A binder at this site had to cover exposed aromatic rings and prolines while accommodating the charged and polar groups around them. Covering nonpolar surface releases ordered water, but burying a polar group without a partner costs energy. The target was a PemK/MazF family toxin from a type II toxin-antitoxin system of an unclassified Paenibacillus, and the binder was a 72-residue helical miniprotein. All structures and outcomes here were computed, and none was tested by experiment.

Target sequence: MAFKQGTVVLIPFPFSDLTGLKQRPALVMCSEESQQETRQVICMMITSTAATLSTDYSLTSWQQSGLLKPSVVKVNRIFTINSDLVKRAMGELPGHDVEQIKLRLFQILGFQNEKD

Starting binder sequence: NPPYTLEDFKRDMRRLIRENPQIANYLALVRDDVVATFEKGVRQGASPATLEAYLRRAIAFIEEIVEKSRRQ

Predicted complex (target, then binder):
Amino acid sequence: MAFKQGTVVLIPFPFSDLTGLKQRPALVMCSEESQQETRQVICMMITSTAATLSTDYSLTSWQQSGLLKPSVVKVNRIFTINSDLVKRAMGELPGHDVEQIKLRLFQILGFQNEKD
Amino acid sequence: NPPYTLEDFKRDMRRLIRENPQIANYLALVRDDVVATFEKGVRQGASPATLEAYLRRAIAFIEEIVEKSRRQ
């Protein structure tokens, strides 16, 4: 069970109100090889709260990915969970969104622009 | 029986994070979201009983996820 990089998935996560526990969308940003080796996925949080950091990425095609609201990827909020805890795939980001997220991840990790 | 407080939740989360290093970042993000939701509830006037029930549901949910993550 490997998810393509750029897949929007539902993960178990407490809801942001007091009424109950729910699932939340997250973005898979790891290779399928890594998932197969570890049986884990590396994800970034997705939120409907407005972007506040330079590395936050506001999705341009959120509806195409199965999201119900305008959404932001919080690239600095990276986590790992077991692949079998992922509830389901919602959809995939288009390539241009994935590329913009990769650039922000490079910024957070302190990598130089490797194109130069 | 004493109530389950935000400090009790934080203590339990410190233990869970220490014991489960492979998902520690996920647990830390969940902890932070639960704390933020609790504090928002206080600002919005939620009753102490509502706040405690939320924390008990949150910790039970998190412990279930931890157990499942260990079983693979």

The binder's second helix lay across the target's Pro12–Pro14 stretch and its strand residues Met45, Phe79 and Ile81. The third helix also met that stretch and reached Leu18, Asn82 and Leu85. Each variant was built on the current lead, initially the starting design, and compared with it. Mutations always refer to the binder.

Ile23Leu gave a poorer predicted binder. Ile23, in the loop before the second helix, had only grazed the target's Gln40 and Thr80–Asn82. The variant could not be placed reliably on the target, which such light contacts did not explain.

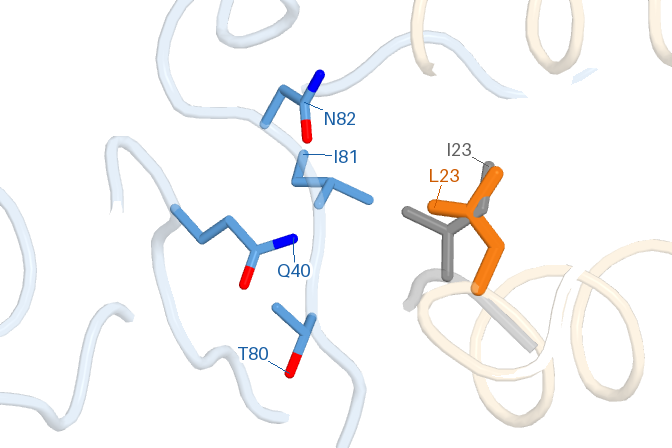
Ile23Leu near target Gln40 and Thr80–Asn82, with the old side chain gray, the new one orange and target residues blue. These views use one predicted model apiece and draw its polar contacts as dashes; some don't hold up in repeat predictions, and the text doesn't count them.

Asp33Ile with Lys68Phe had a strongly negative predicted effect, and no dependable binding mode emerged. Asp33 had rested against the target's Phe13 and formed a salt bridge with its Arg24, while Lys68 had leaned on target Leu85. Isoleucine cannot form that bridge, but either mutation could have been responsible.

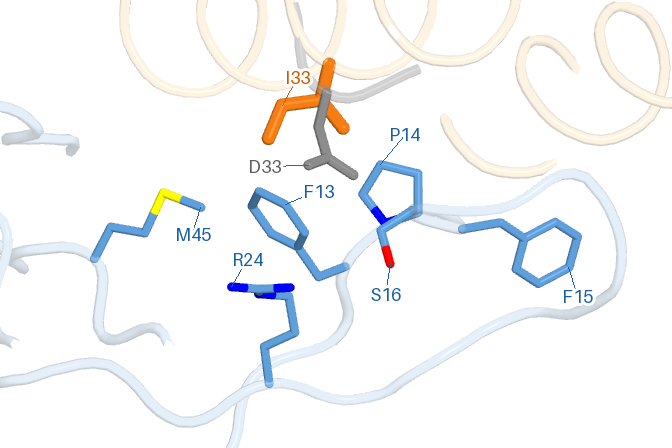
Asp33Ile with target Phe13–Ser16, Arg24 and Met45.

Ile23Met also made a poorer predicted binder. A flexible, unbranched chain replaced one that skimmed the target's Thr80–Asn82, and the complex became too uncertain for new contacts to be read.

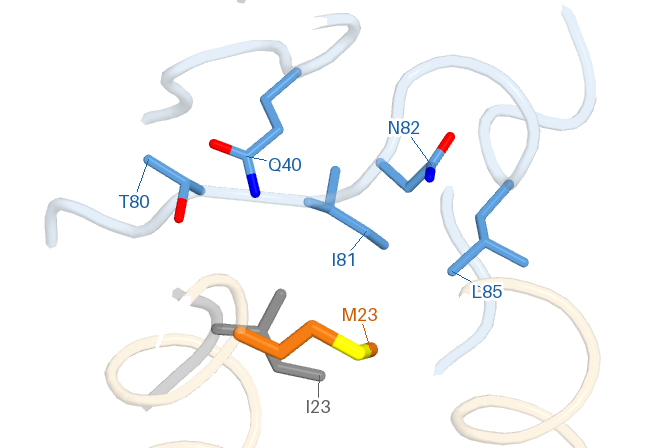
Ile23Met beside target Gln40, Thr80–Asn82 and Leu85.

For Ile65Arg with Gln72Tyr, the predicted effect was strongly negative, leaving the binder's position unresolved. Ile65 had covered the target's Pro12, whereas terminal Gln72 had only brushed target Arg39, Asn82 and Asp84. Putting a charge against the proline ring was a plausible cause, though the mutations were not separated.

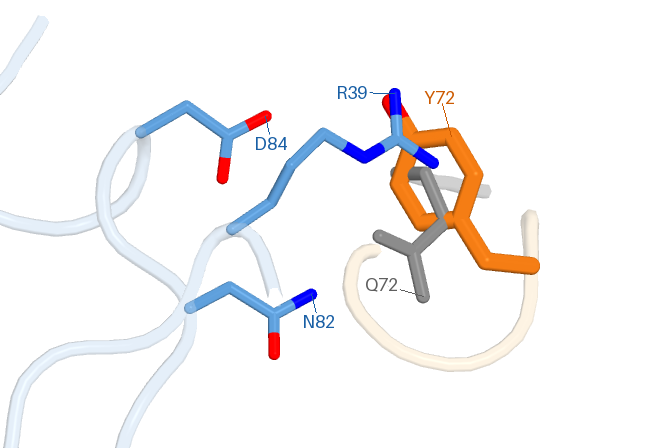
Gln72Tyr near target Arg39, Asn82 and Asp84, with the variant laid onto the earlier design's pose.

Ile23Val with Tyr54Trp produced a poorer predicted binder. Valine stayed at the fringe of the target's Thr80 and Ile81. In the third helix, tryptophan kept tyrosine's contact with target Leu18, reached Phe15 and hydrogen-bonded to its backbone, but the binder's Leu51 lost Leu18. The added contacts did not make the pair an improvement.

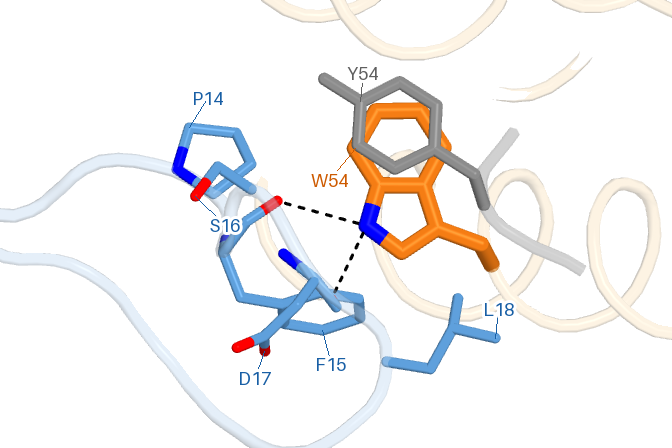
Tyr54Trp alongside the target loop from Pro14 to Leu18.

Gln22Glu left predicted binding essentially unchanged. This loop glutamine had lightly touched the target's Gln40 and Thr80, and glutamate formed a hydrogen bond to Gln40. At an exposed edge, such a bond may merely replace one to water. The mutation was not kept.

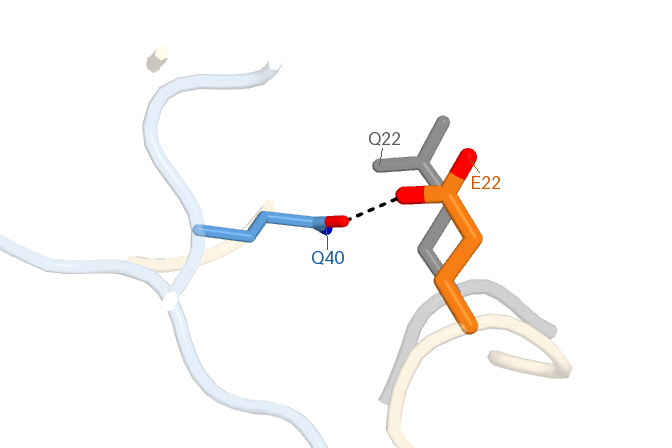
Gln22Glu next to target Gln40.

Val30Glu was a much poorer predicted binder, with no trustworthy placement. Val30, in the second helix, had sat against the target's Phe13 and Pro14. A carboxylate there would probably shed water without finding a partner on those nonpolar rings.

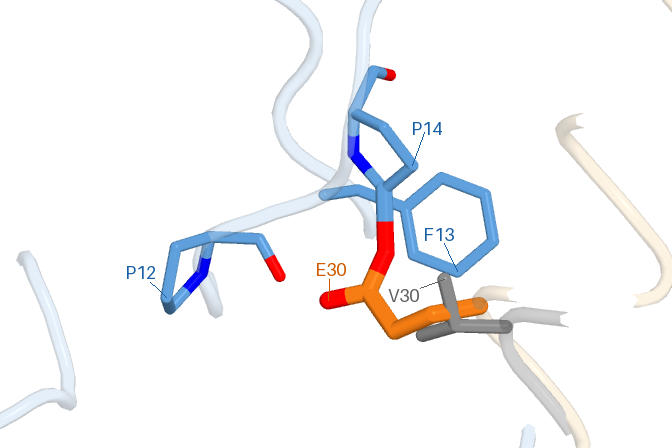
Val30Glu facing target Pro12, Phe13 and Pro14.

Leu29Phe had a positive predicted effect and became the current lead. Both side chains reached from the second helix to the target's Met45, Arg77 and Phe79. The broader, flat ring probably covered the same patch more fully, and aromatic rings pair well with methionine, arginine and other aromatics.

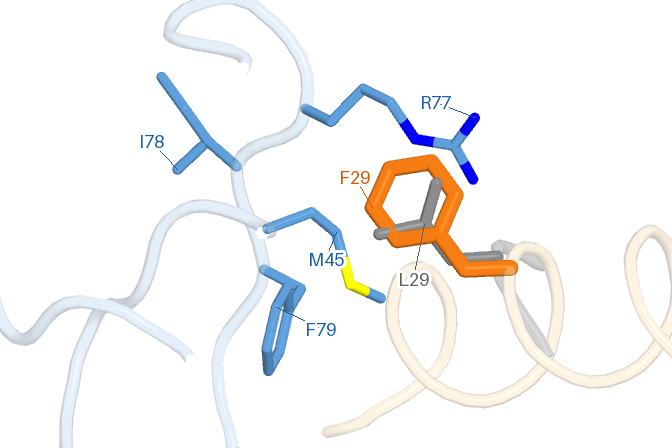
Leu29Phe against target Met45 and Arg77–Phe79.

Val30Met with Asp33Glu gave a better predicted binder, and both were carried forward. Methionine retained valine's contacts with the target's Phe13 and Pro14, perhaps fitting the rings more closely. Asp33 had by then lacked its salt bridge and lain only against Phe13; the longer glutamate also reached target Ser16. Neither mutation could be credited alone.

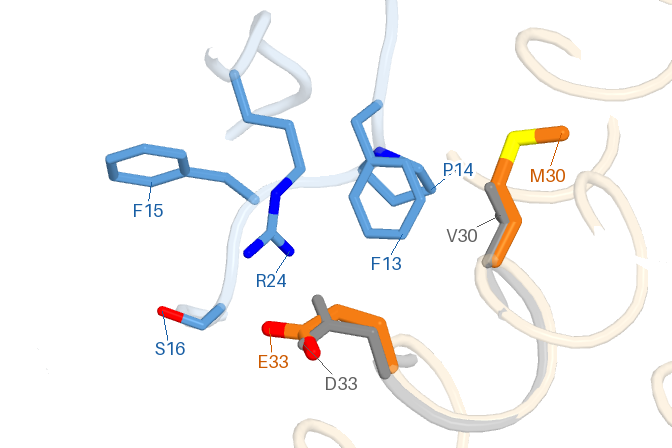
Val30Met and Asp33Glu beside target Phe13–Ser16 and Arg24.

Ile23Leu, tried in this background, had a neutral predicted effect and was not adopted. Both isomers just skirted the target's Thr80–Asn82. The improved second helix may have made the complex more tolerant of this swap.

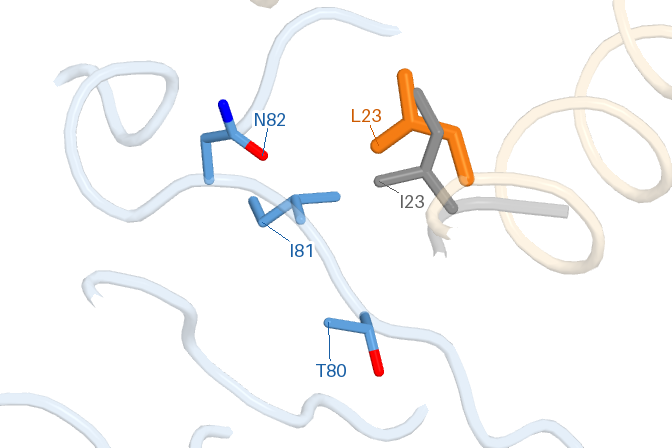
Ile23Leu near target Thr80, Ile81 and Asn82.

Met30Val with Arg57Met yielded a much poorer predicted binder. Valine still met the target's Phe13 and Pro14, but the binder's Tyr26 lost Phe13. In the third helix, Arg57 had hydrogen-bonded to the backbone of target Leu18, while methionine found no stable contact. The smaller side chain at 30, the lost bond or both could have mattered.

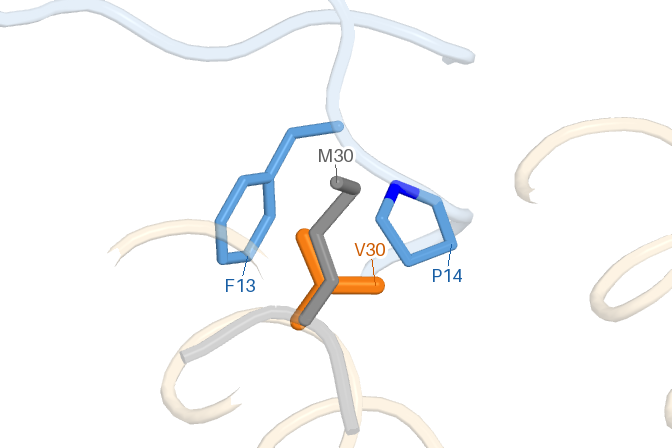
Met30Val opposite target Phe13 and Pro14.

With Gln22Ile the predicted effect was positive, and this variant became the current lead. Isoleucine gave up the hydrogen bond that glutamine by then made to the target's Gln40, and only grazed Gln40 and Thr80. The binder's Ser69 bonded to target Asn82 through its side chain instead of its backbone. These small shifts did not clearly explain the gain.

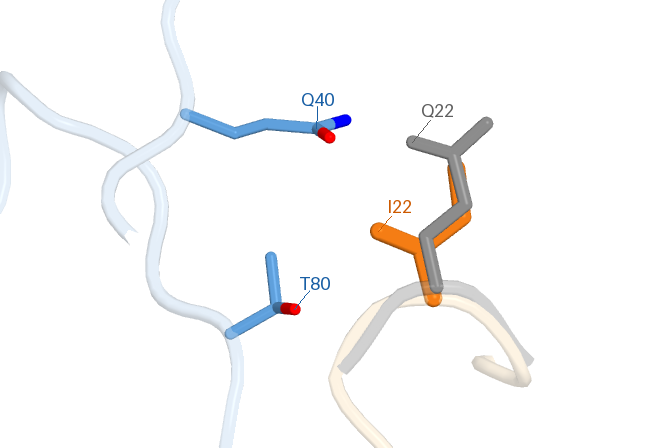
Gln22Ile near target Gln40 and Thr80.

Ile23Leu, now beside Ile22, made no appreciable predicted difference and was set aside. Like isoleucine, leucine remained peripheral to the target's Thr80–Asn82. The binder's Ile22 settled against Thr80 while Ser69 lost its bond to Asn82, changes that may have offset each other.

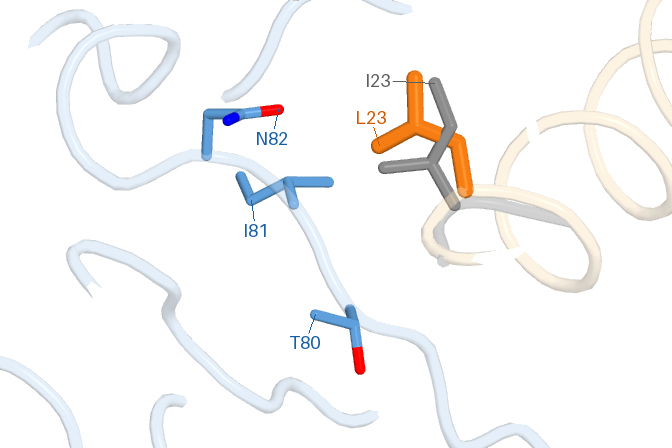
Ile23Leu alongside target Thr80–Asn82.

The reversion Phe29Leu gave a poorer predicted binder. Leucine kept the target's Phe13, Met45 and Phe79 but no longer reached Arg77. Together with the forward mutation, this suggested that the ring's extra coverage was useful.

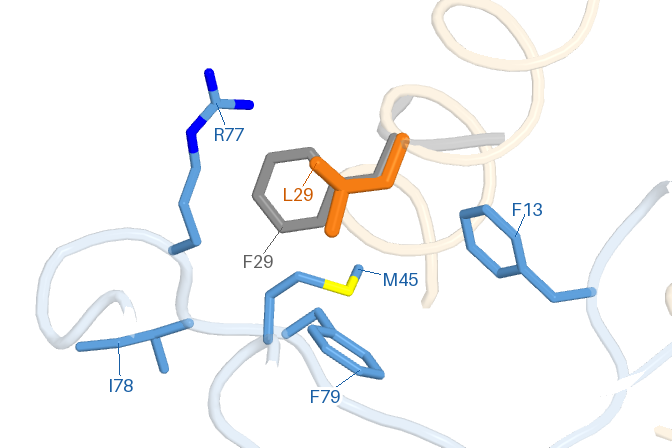
Phe29Leu among target Phe13, Met45 and Arg77–Phe79.

Ile23Lys had a negative predicted effect. Lysine hydrogen-bonded to the target's Asn82, which isoleucine had only brushed. The binder's Ser69 reverted to a backbone bond with Asn82, and its Thr37 and Leu51 gained target Leu18. The contacts offered no clear reason for the decline, though partly desolvating a charge may have contributed.

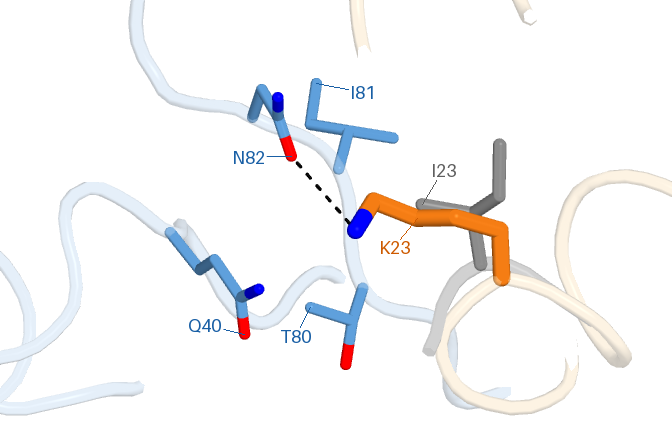
Ile23Lys near target Gln40 and Thr80–Asn82.

Phe61Asp was about as good a predicted binder as the current lead and was not retained. From the third helix, phenylalanine had covered the target's Pro12–Pro14 and Lys22; aspartate touched only Leu21. The binder's Tyr26 lost target Phe13 and Ile62 lost Pro14, while Glu33 gained Pro14, and Thr37 and Leu51 gained Leu18. That rearrangement may have compensated, but the tolerance was surprising.

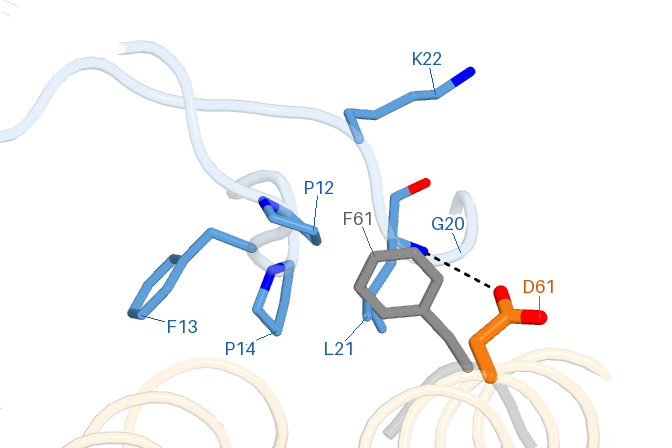
Phe61Asp beside target Pro12–Pro14 and Gly20–Lys22.

The best design overall carried Gln22Ile, Leu29Phe, Val30Met and Asp33Glu. It was a much better predicted binder than the start, with a confidently modelled interface.

Final binder sequence: NPPYTLEDFKRDMRRLIRENPIIANYLAFMRDEVVATFEKGVRQGASPATLEAYLRRAIAFIEEIVEKSRRQ

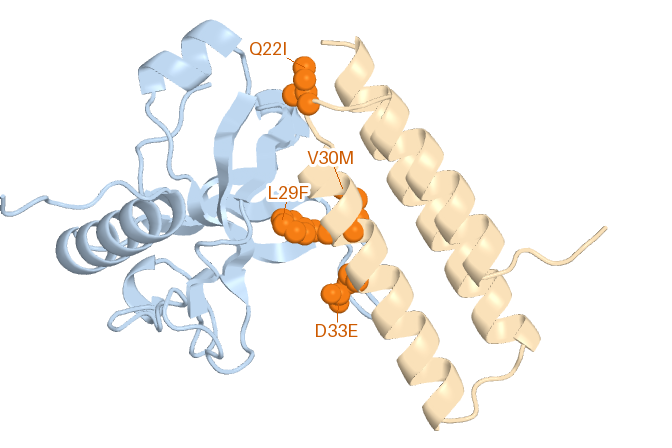
The final complex, with the target pale blue, the binder pale orange and side chains that differ from the start as orange spheres.

For this target, the predictions favored nonpolar coverage from the second helix: an aromatic ring at binder position 29 over target Met45, Arg77 and Phe79, and a hydrophobic chain at 30 over Phe13 and Pro14, with Met30 and Glu33 supported as a pair. The binder's Tyr26, never mutated, bonded to the target's Pro12 backbone and lay against Phe13, Phe79 and Ile81. Isoleucine was favored at 22 and unsurpassed at 23. In the third helix, Ile65 covered target Pro12, while Phe61 proved replaceable despite its broad contact.

The predictions argued against glutamate at 30, leucine at 29, and lysine or, in the starting background, methionine at 23. Losing Asp33's acidic group, Arg57 or Ile65 warranted caution, although each loss was tested only alongside another mutation. Extra hydrogen bonds at the rim were not enough to improve predicted binding.